# Fitting an antibody to a DUF2087 domain

How does an antibody grip a surface where oily and charged groups sit side by side? This largely helical site on a DUF2087 domain-containing protein from Collinsella mixes aromatic and aliphatic side chains with glutamates, glutamines and an arginine. Covering the oily parts is favorable, but polar groups pulled out of water need new partners.

The target sequence: MDELIDFKKRFLKNGELVSIPKKESYKRIMLLWAVSFFELNTSYTELQVNRVLSQLYPDYAVLRRYLVDYGFLLRDERGLKYEVNRDVHGIES

The starting antibody Fv: VH: QITLKESGPTLVKPTQTLTLTCTFSGFSLSELNVAVSWIRQPPGKALEWLASIYSEYAPFYNPSLKSRLTVTKDTSKNQVVLTMTNMDPVDTATYYCAREKFYIFEYWGQGTLVTVSS VL: DIQMTQSPSSLSTSVGDRVTITCRASQDIDKGLAWYQQKPGKAPKLLIYDANTLQSGVASRFSGSGSGTDFTFTISSLQPEDVATYFCQQINSRTYTFGQGTKLEIK

Computed backbone of the complex, before any changes:
């Protein structure tokens, strides 16, 4: 909890991300924070993902790429559907 | 059913502050990626977005009007309040509140006409 | 920000005719476009989102197409209850912009 508070203090202004952290520990906290804006057990189109992320950071495509690359969002092979990766969230259904 | 309704004064004098309340039911601002947004429409003209308020982050404002706008919420009462300062006759419009999800305004209130004149 | 330009500004046609309205974005918005119907004195009603997805409960005579910058809204067979103003909205960015509208009338 202290780590999330520190991340928000350093990297957010008015609830909006001002820059992508370079340090991996902050970057993973950022991605955990960003993925929390997505509903579990819900399928999203790429446009819907972009709409969620654009409220967090103007360069939403970079943020989306990180979320997929670090495994917080799962993307199908055609890139048509996205969903939250429950295993990274640590949430049991 | 999801419903929204605007309330407030219908006549405002130039320089006065407008305060409008949106009362809604059938959804909660505690839901992810759901907003109540304010949009206005001058008679015979295009819609103009004013502001959006969510549960999870700061309100968003139309940049051209940001210095005049404040939006607040009362989640327990299912209400959102718009305040617009220094009203001018060009601000005469029908003011709508709408439920927004993923930038789409699926549910709208009936609107309230606000006339700004001496 | 992204400007939306509609054409035509008004249109008068007959019941049963095919109606076509276009919307052009000032930059590429992919399929991030919605279409609304607004009758006099009423709030707008969402008809189509993501360029071509019909909203639930909307009649199948309404359709949309396009991507990038050029979009088309079609009524396959005009009905008397379709007299309204139609406008587009870009839904690709959080700065929301609307087309100026097309007023549809029956001859």
């Amino acid at each position: 909890m202290d780590e999330l508070i520190d991340f928000k203090k350093r990297f957010l202004k008015n609830g909006e991300l001002v820059s992508i952290p370079k340090k991996e520990s902050y970057k993973r906290i950022m991605l955990l924070w960003a993925v929390s804006f997505f509903e579990l057990n819900t399928s999203y189109t790429e446009l819907q993902v972009n709409r969620v992320l654009s409220q967090l950071y103007p360069d939403y495509a970079v943020l989306r790429r990180y979320l997929v690359d670090y495994g917080f969002l799962l993307r199908d092979e055609r890139g048509l559907k996205y969903e939250v990766n429950r295993d990274v969230h640590g949430i049991e259904s | 059913q999801i419903t929204l309704k605007e309330s407030g004064p219908t006549l405002v004098k130039p320089t006065q502050t407008l305060t409008l309340t949106c009362t809604f039911s059938g959804f909660s601002l505690s839901e992810l990626n759901v907003a109540v947004s304010w949009i206005r429409q001058p008679p015979g003209k295009a819609l103009e977005w004013l502001a959006s308020i969510y549960s999870e982050y700061a309100p968003f404002y139309n940049p051209s009007l940001k210095s005049r706008l404040t939006v607040t919420k009362d989640t327990s009462k299912n209400q959102v309040v718009l305040t617009m300062t220094n009203m001018d006759p060009v601000d005469t419009a029908t003011y709508y509140c709408a439920r927004e999800k993923f930038y789409i305004f699926e549910y709208w209130g009936q609107g309230t006409l606000v006339t700004v004149s001496s | 920000d992204i400007q939306m330009t509609q054409s035509p500004s008004s249109l008068s046609t007959s019941v049963g005719d095919r109606v076509t309205i276009t919307c052009r974005a000032s930059q590429d918005i992919d399929k991030g476009l919605a279409w609304y119907q607004q009758k006099p004195g009423k709030a707008p009603k969402l008809l189509i989102y993501d360029a071509n997805t019909l909203q639930s409960g909307v009649a199948s005579r309404f359709s949309g197409s396009g991507s990038g910058t050029d979009f088309t809204f079609t009524i396959s067979s005009l009905q008397p209850e379709d007299v309204a103003t139609y406008f587009c909205q870009q839904i690709n960015s959080r700065t929301y912009t609307f087309g100026q509208g097309t007023k549809l009338e029956i001859k």

Numbering runs sequentially along each chain, without an antibody numbering scheme. All structures and binding effects here come from computer models rather than measurements. Each variant is compared with the working design, the best one so far.

## 1. Light-chain R94M

True or false: light-chain R94M is predicted to favor binding. False; it disfavors binding in the model.

Light-chain R94, in CDR-L3, forms a salt bridge with target E16 and a hydrogen bond to the backbone of target S54. Methionine is long but can supply neither, which probably explains the loss. The variant has no reliable pose, and arginine stays.

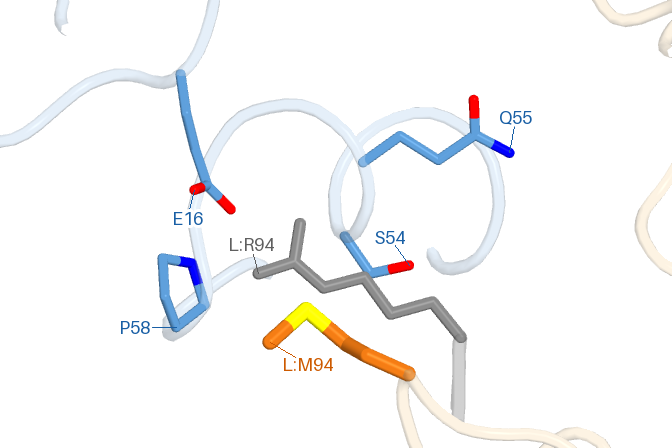
Light-chain R94M laid onto the earlier design's pose, with the old side chain gray, the new one orange, and target E16, S54, Q55 and P58 blue. These views use one predicted model apiece and draw its polar contacts as dashes; only those that persist from model to model count as bonds in the text.

## 2. Light-chain D30R

In the model, does light-chain D30R tighten or loosen the complex? It loosens it.

Light-chain D30, in CDR-L1, only grazes target L47. Arginine reverses the charge and adds bulk, either of which might be unwelcome, but the variant's placement is uncertain and so faint a contact explains little.

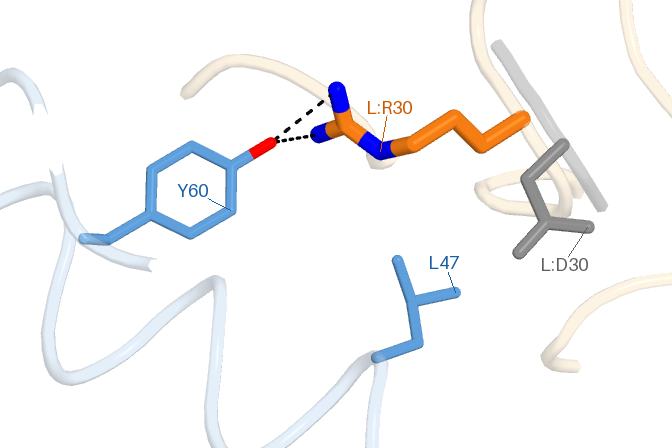
Light-chain D30R with target L47 and Y60.

## 3. Light-chain D30M

Does light-chain D30M enhance predicted binding? No, it reduces it.

An oily side chain might seem a good neighbor for target L47, yet no dependable pose emerges. Since neutral and positive replacements both fall short, aspartate's small size or negative charge may matter. It remains in place.

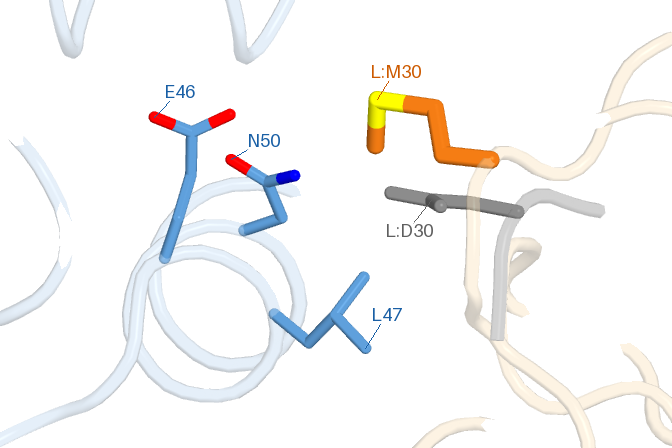
Light-chain D30M with target E46, L47 and N50.

## 4. Heavy-chain N33Y

True or false: heavy-chain N33Y is expected to favor binding. False; predicted binding is far weaker.

Heavy-chain N33, in CDR-H1, hydrogen-bonds to the backbone of target F37. A backbone partner has little freedom to adjust, so the much longer tyrosine probably cannot reproduce the geometry. The model cannot place this variant with confidence.

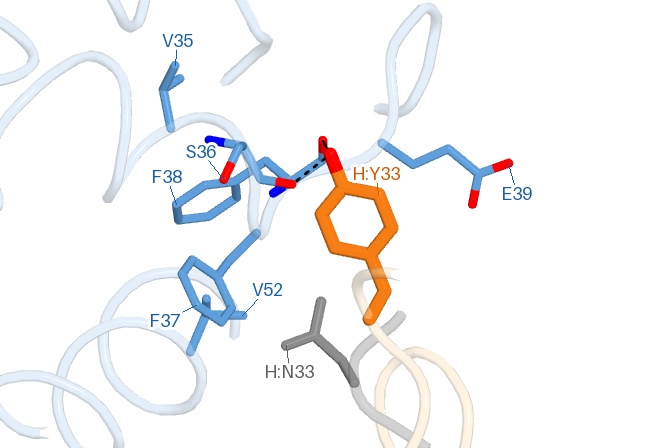
Heavy-chain N33Y with target S36, F37, F38 and E39.

## 5. Heavy-chain F102Y

Does heavy-chain F102Y tighten or loosen the modelled complex? Neither; it fares about the same.

In CDR-H3, heavy-chain F102 rests against target Y44, Q48 and V52. Tyrosine keeps Y44 and V52, suggesting that the ring is what matters. The Q48 contact goes, as do heavy-chain F60's contact with target Q55 and light-chain R94's bond to target S54. With no clear gain, phenylalanine stays.

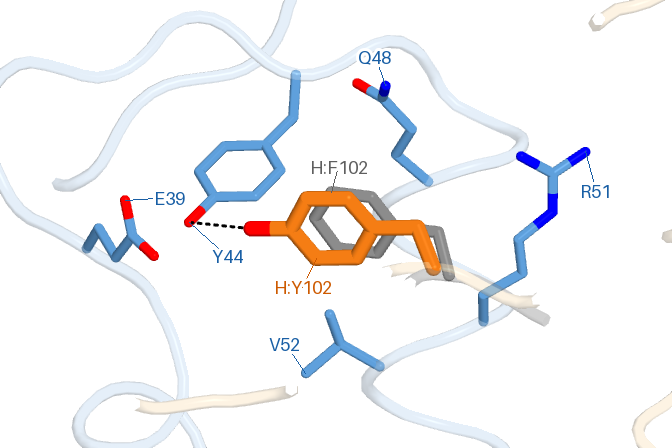
Heavy-chain F102Y with target Y44, Q48 and V52.

## 6. Light-chain R94Y

Does light-chain R94Y improve computed binding? No, it weakens it.

Tyrosine can donate a hydrogen bond, as arginine does to target S54, but it has no positive charge for target E16. The missing charge is a plausible cause, though the new contacts are unresolved.

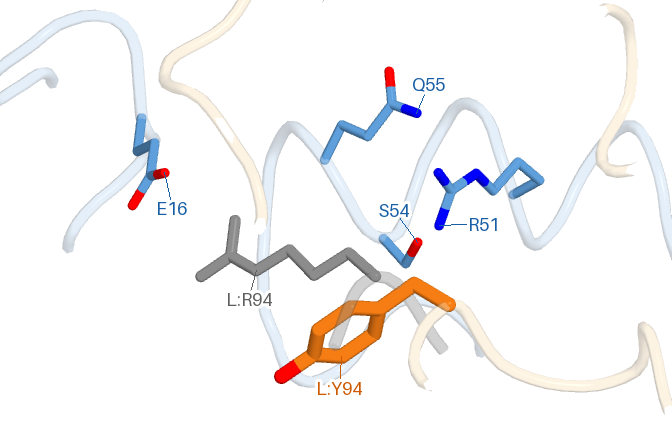
Light-chain R94Y with target E16, R51, S54 and Q55.

## 7. Light-chain R94A

True or false: light-chain R94A would favor binding in the model. False; it is predicted to disfavor it.

Alanine offers nothing to replace the bonds to target E16 and S54, and no trustworthy pose results. Small and large replacements both lose ground, which points to arginine's chemistry more than to crowding.

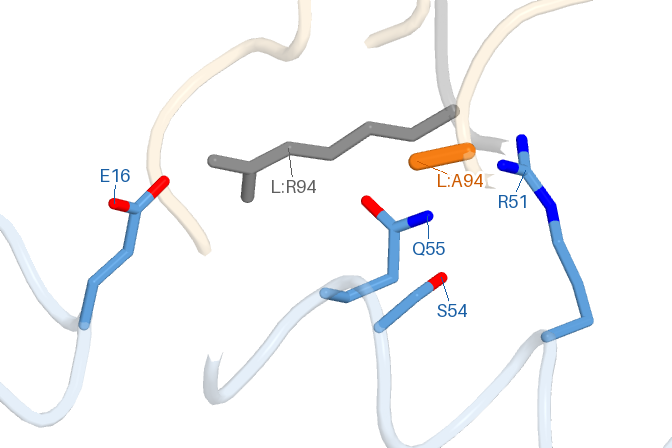
Light-chain R94A with target E16, R51, S54 and Q55.

## 8. Heavy-chain Y57G

Does heavy-chain Y57G tighten or loosen the computed complex? It loosens it.

Heavy-chain Y57, in CDR-H2, lies across target F37, Q55 and L56 and hydrogen-bonds to Q55. Glycine removes the whole side chain, probably uncovering this partly oily patch and making the loop more flexible. Where the variant would sit is unclear.

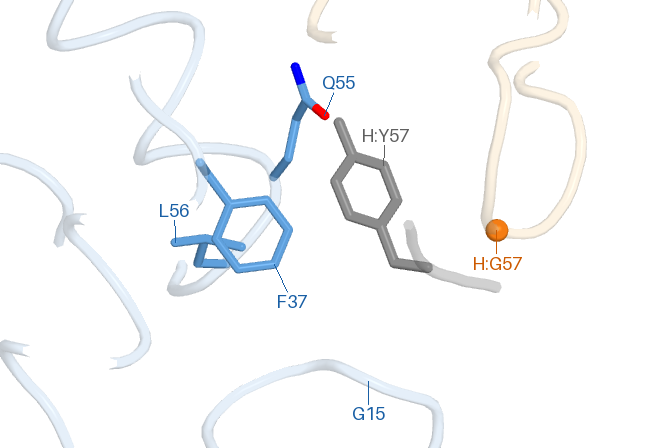
Heavy-chain Y57G with target G15, F37, Q55 and L56.

## 9. Heavy-chain N33G

Does heavy-chain N33G enhance predicted binding? No, it reduces it sharply.

Glycine has no side chain to reach the backbone of target F37, and the model settles on no convincing arrangement. Both enlarging and removing asparagine are costly, so its compact amide appears well matched here. The working design is still the starting one.

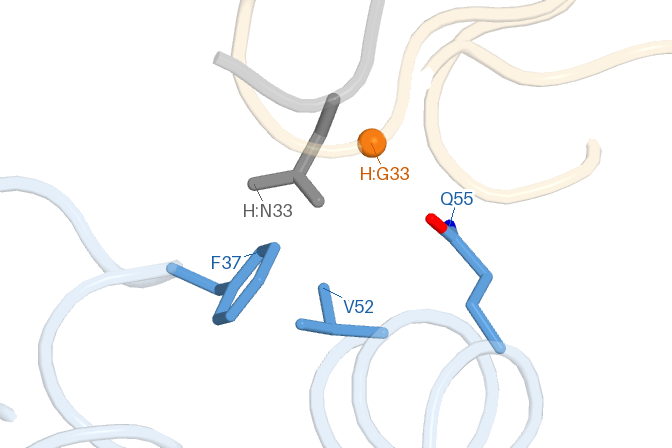
Heavy-chain N33G with target F37, V52 and Q55.

## 10. Heavy-chain Y103F

True or false: heavy-chain Y103F is predicted to favor binding. True, and the swap joins the working design.

Heavy-chain Y103, in CDR-H3, presses against target R51 and Q55 and hydrogen-bonds to target S54 and the R51 backbone. Phenylalanine keeps the packing without those bonds. Elsewhere, heavy-chain Y54 loses its hold on target Q55, and light-chain R94 its bond to target S54.

These losses do not explain a gain. One possibility is that taking the hydroxyl out of water costs more than its bonds repay.

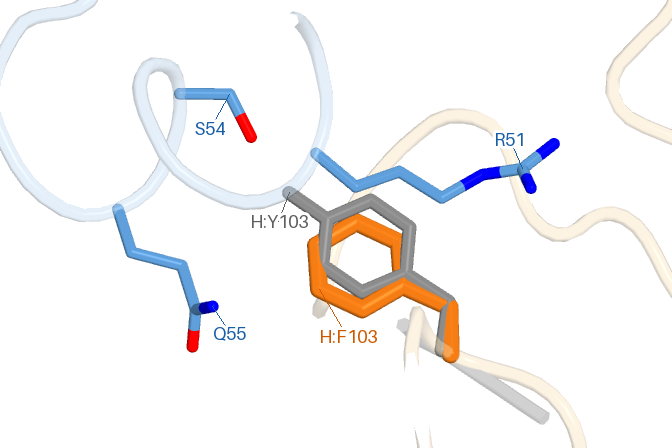
Heavy-chain Y103F with target R51, S54 and Q55.

## 11. Heavy-chain F103T

In the model, does heavy-chain F103T tighten or loosen the complex? It loosens it greatly.

Phenylalanine presents a broad face to target R51 and Q55, which short, branched threonine probably cannot span. Without a reliable pose this remains an inference, but the ring seems valuable even where its hydroxyl is dispensable. Phenylalanine is retained.

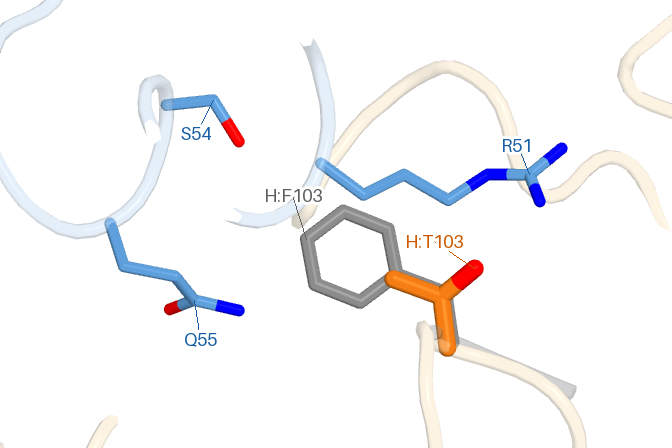
Heavy-chain F103T with target R51, S54 and Q55.

## 12. Light-chain I91L

Does light-chain I91L enhance computed binding? Yes, and leucine is carried forward.

At this CDR-L3 position, both residues nestle against target R51 and hydrogen-bond to it through their own backbone, so the contacts alone do not account for the gain. Leucine branches farther from the backbone, which may ease the fit.

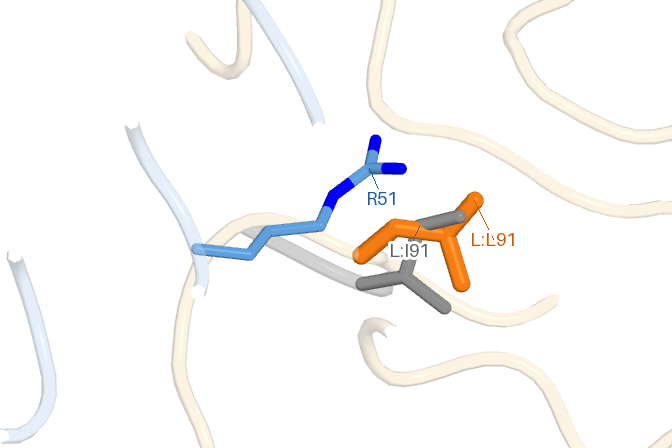
Light-chain I91L with target R51.

## 13. Light-chain R94N

True or false: light-chain R94N is expected to favor binding. False; predicted binding falls steeply.

In the working design, light-chain R94 no longer bonds to target S54 but still pairs with target E16. Asparagine is polar, yet short and neutral. Although its placement is uncertain, the result suggests that polarity alone cannot replace the salt bridge.

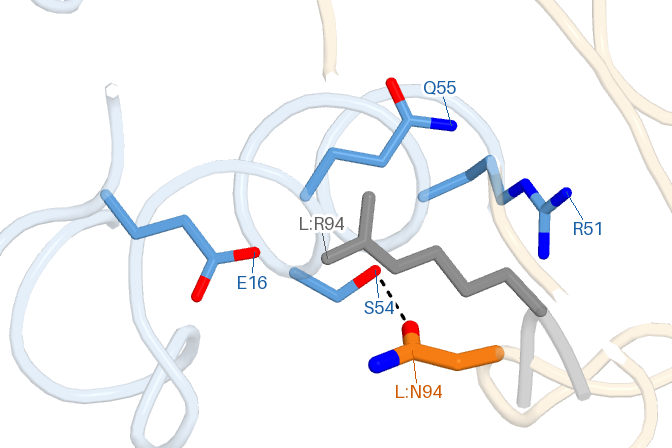
Light-chain R94N with target E16, R51, S54 and Q55.

## 14. Light-chain R94I

Does light-chain R94I tighten or loosen the modelled complex? It leaves it far looser.

Isoleucine offers only hydrocarbon where arginine meets the carboxylate of target E16, and the variant finds no dependable pose. Every replacement tried here removes the positive charge, the likeliest shared cause.

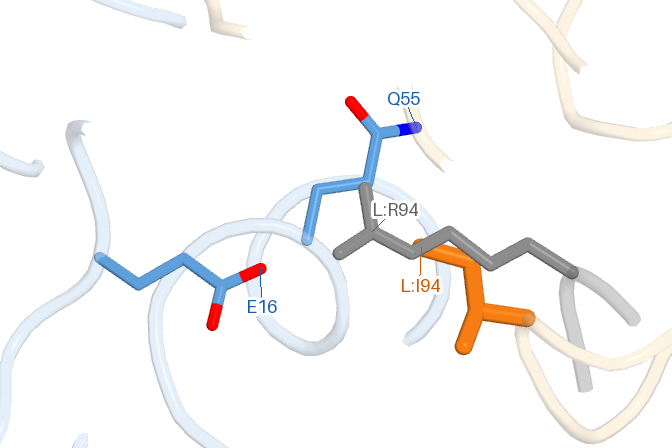
Light-chain R94I with target E16 and Q55.

## 15. Heavy-chain F102D

Does heavy-chain F102D improve predicted binding? No, it weakens it severely.

The ring against target Y44, Q48 and V52 becomes a small, charged group that is costly to bury. The new contacts cannot be established, but tolerance of tyrosine and rejection of aspartate suggest that this patch prefers a large aromatic surface.

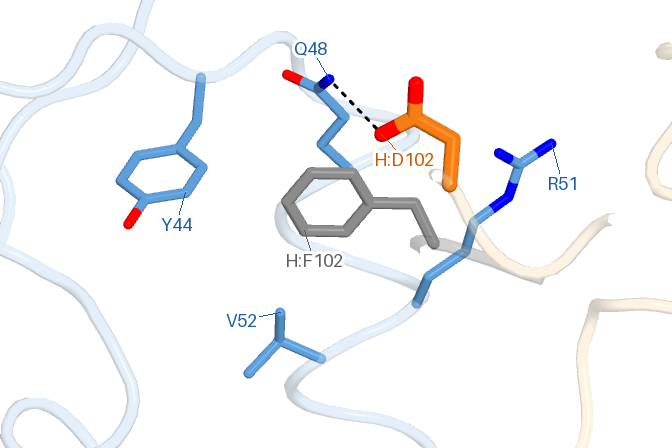
Heavy-chain F102D with target Y44, Q48, R51 and V52.

## 16. Light-chain Y96R

True or false: light-chain Y96R is predicted to favor binding. True, and the working design takes on the swap.

Light-chain Y96, in CDR-L3, has no consistent contact with the target, whereas arginine hydrogen-bonds to target Q55. Its length and flexibility probably bring a donor within reach. Heavy-chain Y57 also gains a bond to the backbone of target V52, and light-chain D30 settles against target L47, so the benefit may be spread across the interface.

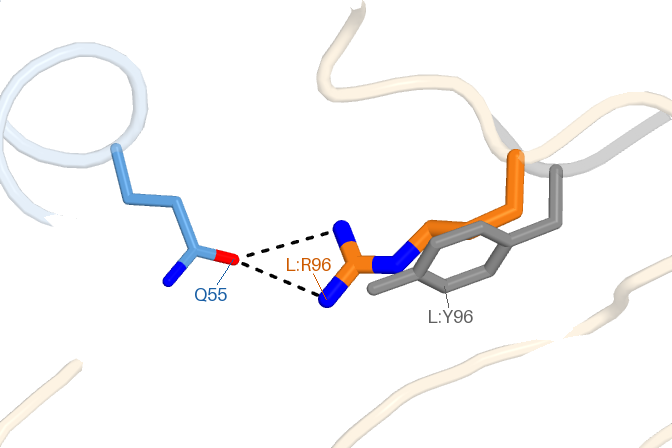
Light-chain Y96R with target Q55.

## 17. Heavy-chain Y57K

Does heavy-chain Y57K tighten or loosen the computed complex? It loosens it greatly.

Tyrosine covers target F37, Q55 and L56 and bonds to the V52 backbone, while lysine keeps only Q55. Heavy-chain L32 gains contact with target F37, but heavy-chain E56 loses it, and heavy-chain F60 and light-chain R96 both let go of target Q55. Like glycine, lysine lacks the ring that seems to suit this patch, so tyrosine stays.

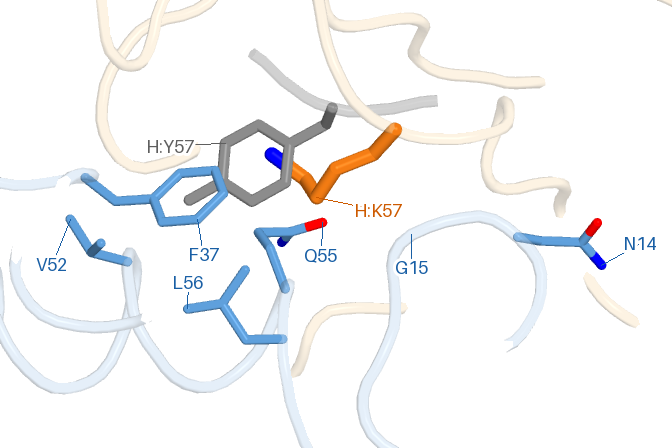
Heavy-chain Y57K with target F37, V52, Q55 and L56.

## What this target wants

The best design combines heavy-chain Y103F with light-chain I91L+Y96R. It is predicted to bind far better than the start, and its interface is modelled with confidence.

Its sequence: VH: QITLKESGPTLVKPTQTLTLTCTFSGFSLSELNVAVSWIRQPPGKALEWLASIYSEYAPFYNPSLKSRLTVTKDTSKNQVVLTMTNMDPVDTATYYCAREKFFIFEYWGQGTLVTVSS VL: DIQMTQSPSSLSTSVGDRVTITCRASQDIDKGLAWYQQKPGKAPKLLIYDANTLQSGVASRFSGSGSGTDFTFTISSLQPEDVATYFCQQLNSRTRTFGQGTKLEIK

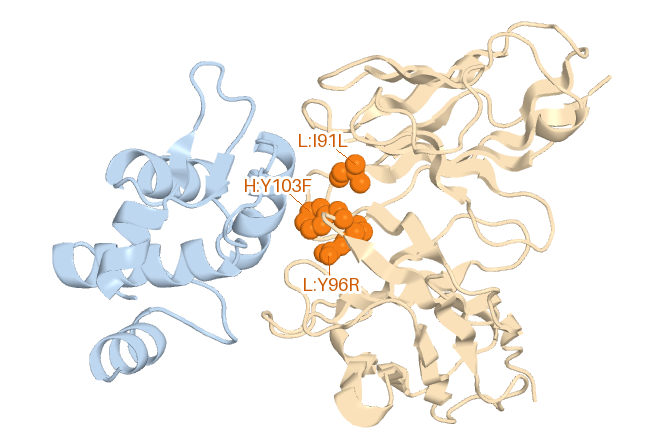
The whole final complex, with the target pale blue, the binder pale orange and the side chains that differ from the start as orange spheres.

The predictions favor aromatic rings on the heavy chain: Y57 over target F37, Q55 and L56, phenylalanine or tyrosine at 102 against target Y44 and V52, and phenylalanine at 103 against target R51 and Q55. They also favor compact heavy-chain N33 for bonding to the target F37 backbone.

On the light chain, they favor R94 for target E16, R96 for target Q55, leucine over isoleucine at 91 beside target R51, and D30 near target L47. Light-chain D50 also forms a salt bridge with target R51, though no variant tests it.

The swaps to avoid, by these predictions, are those that remove the contacting rings, neutralize light-chain R94, greatly resize heavy-chain N33 or put a long side chain at light-chain 30.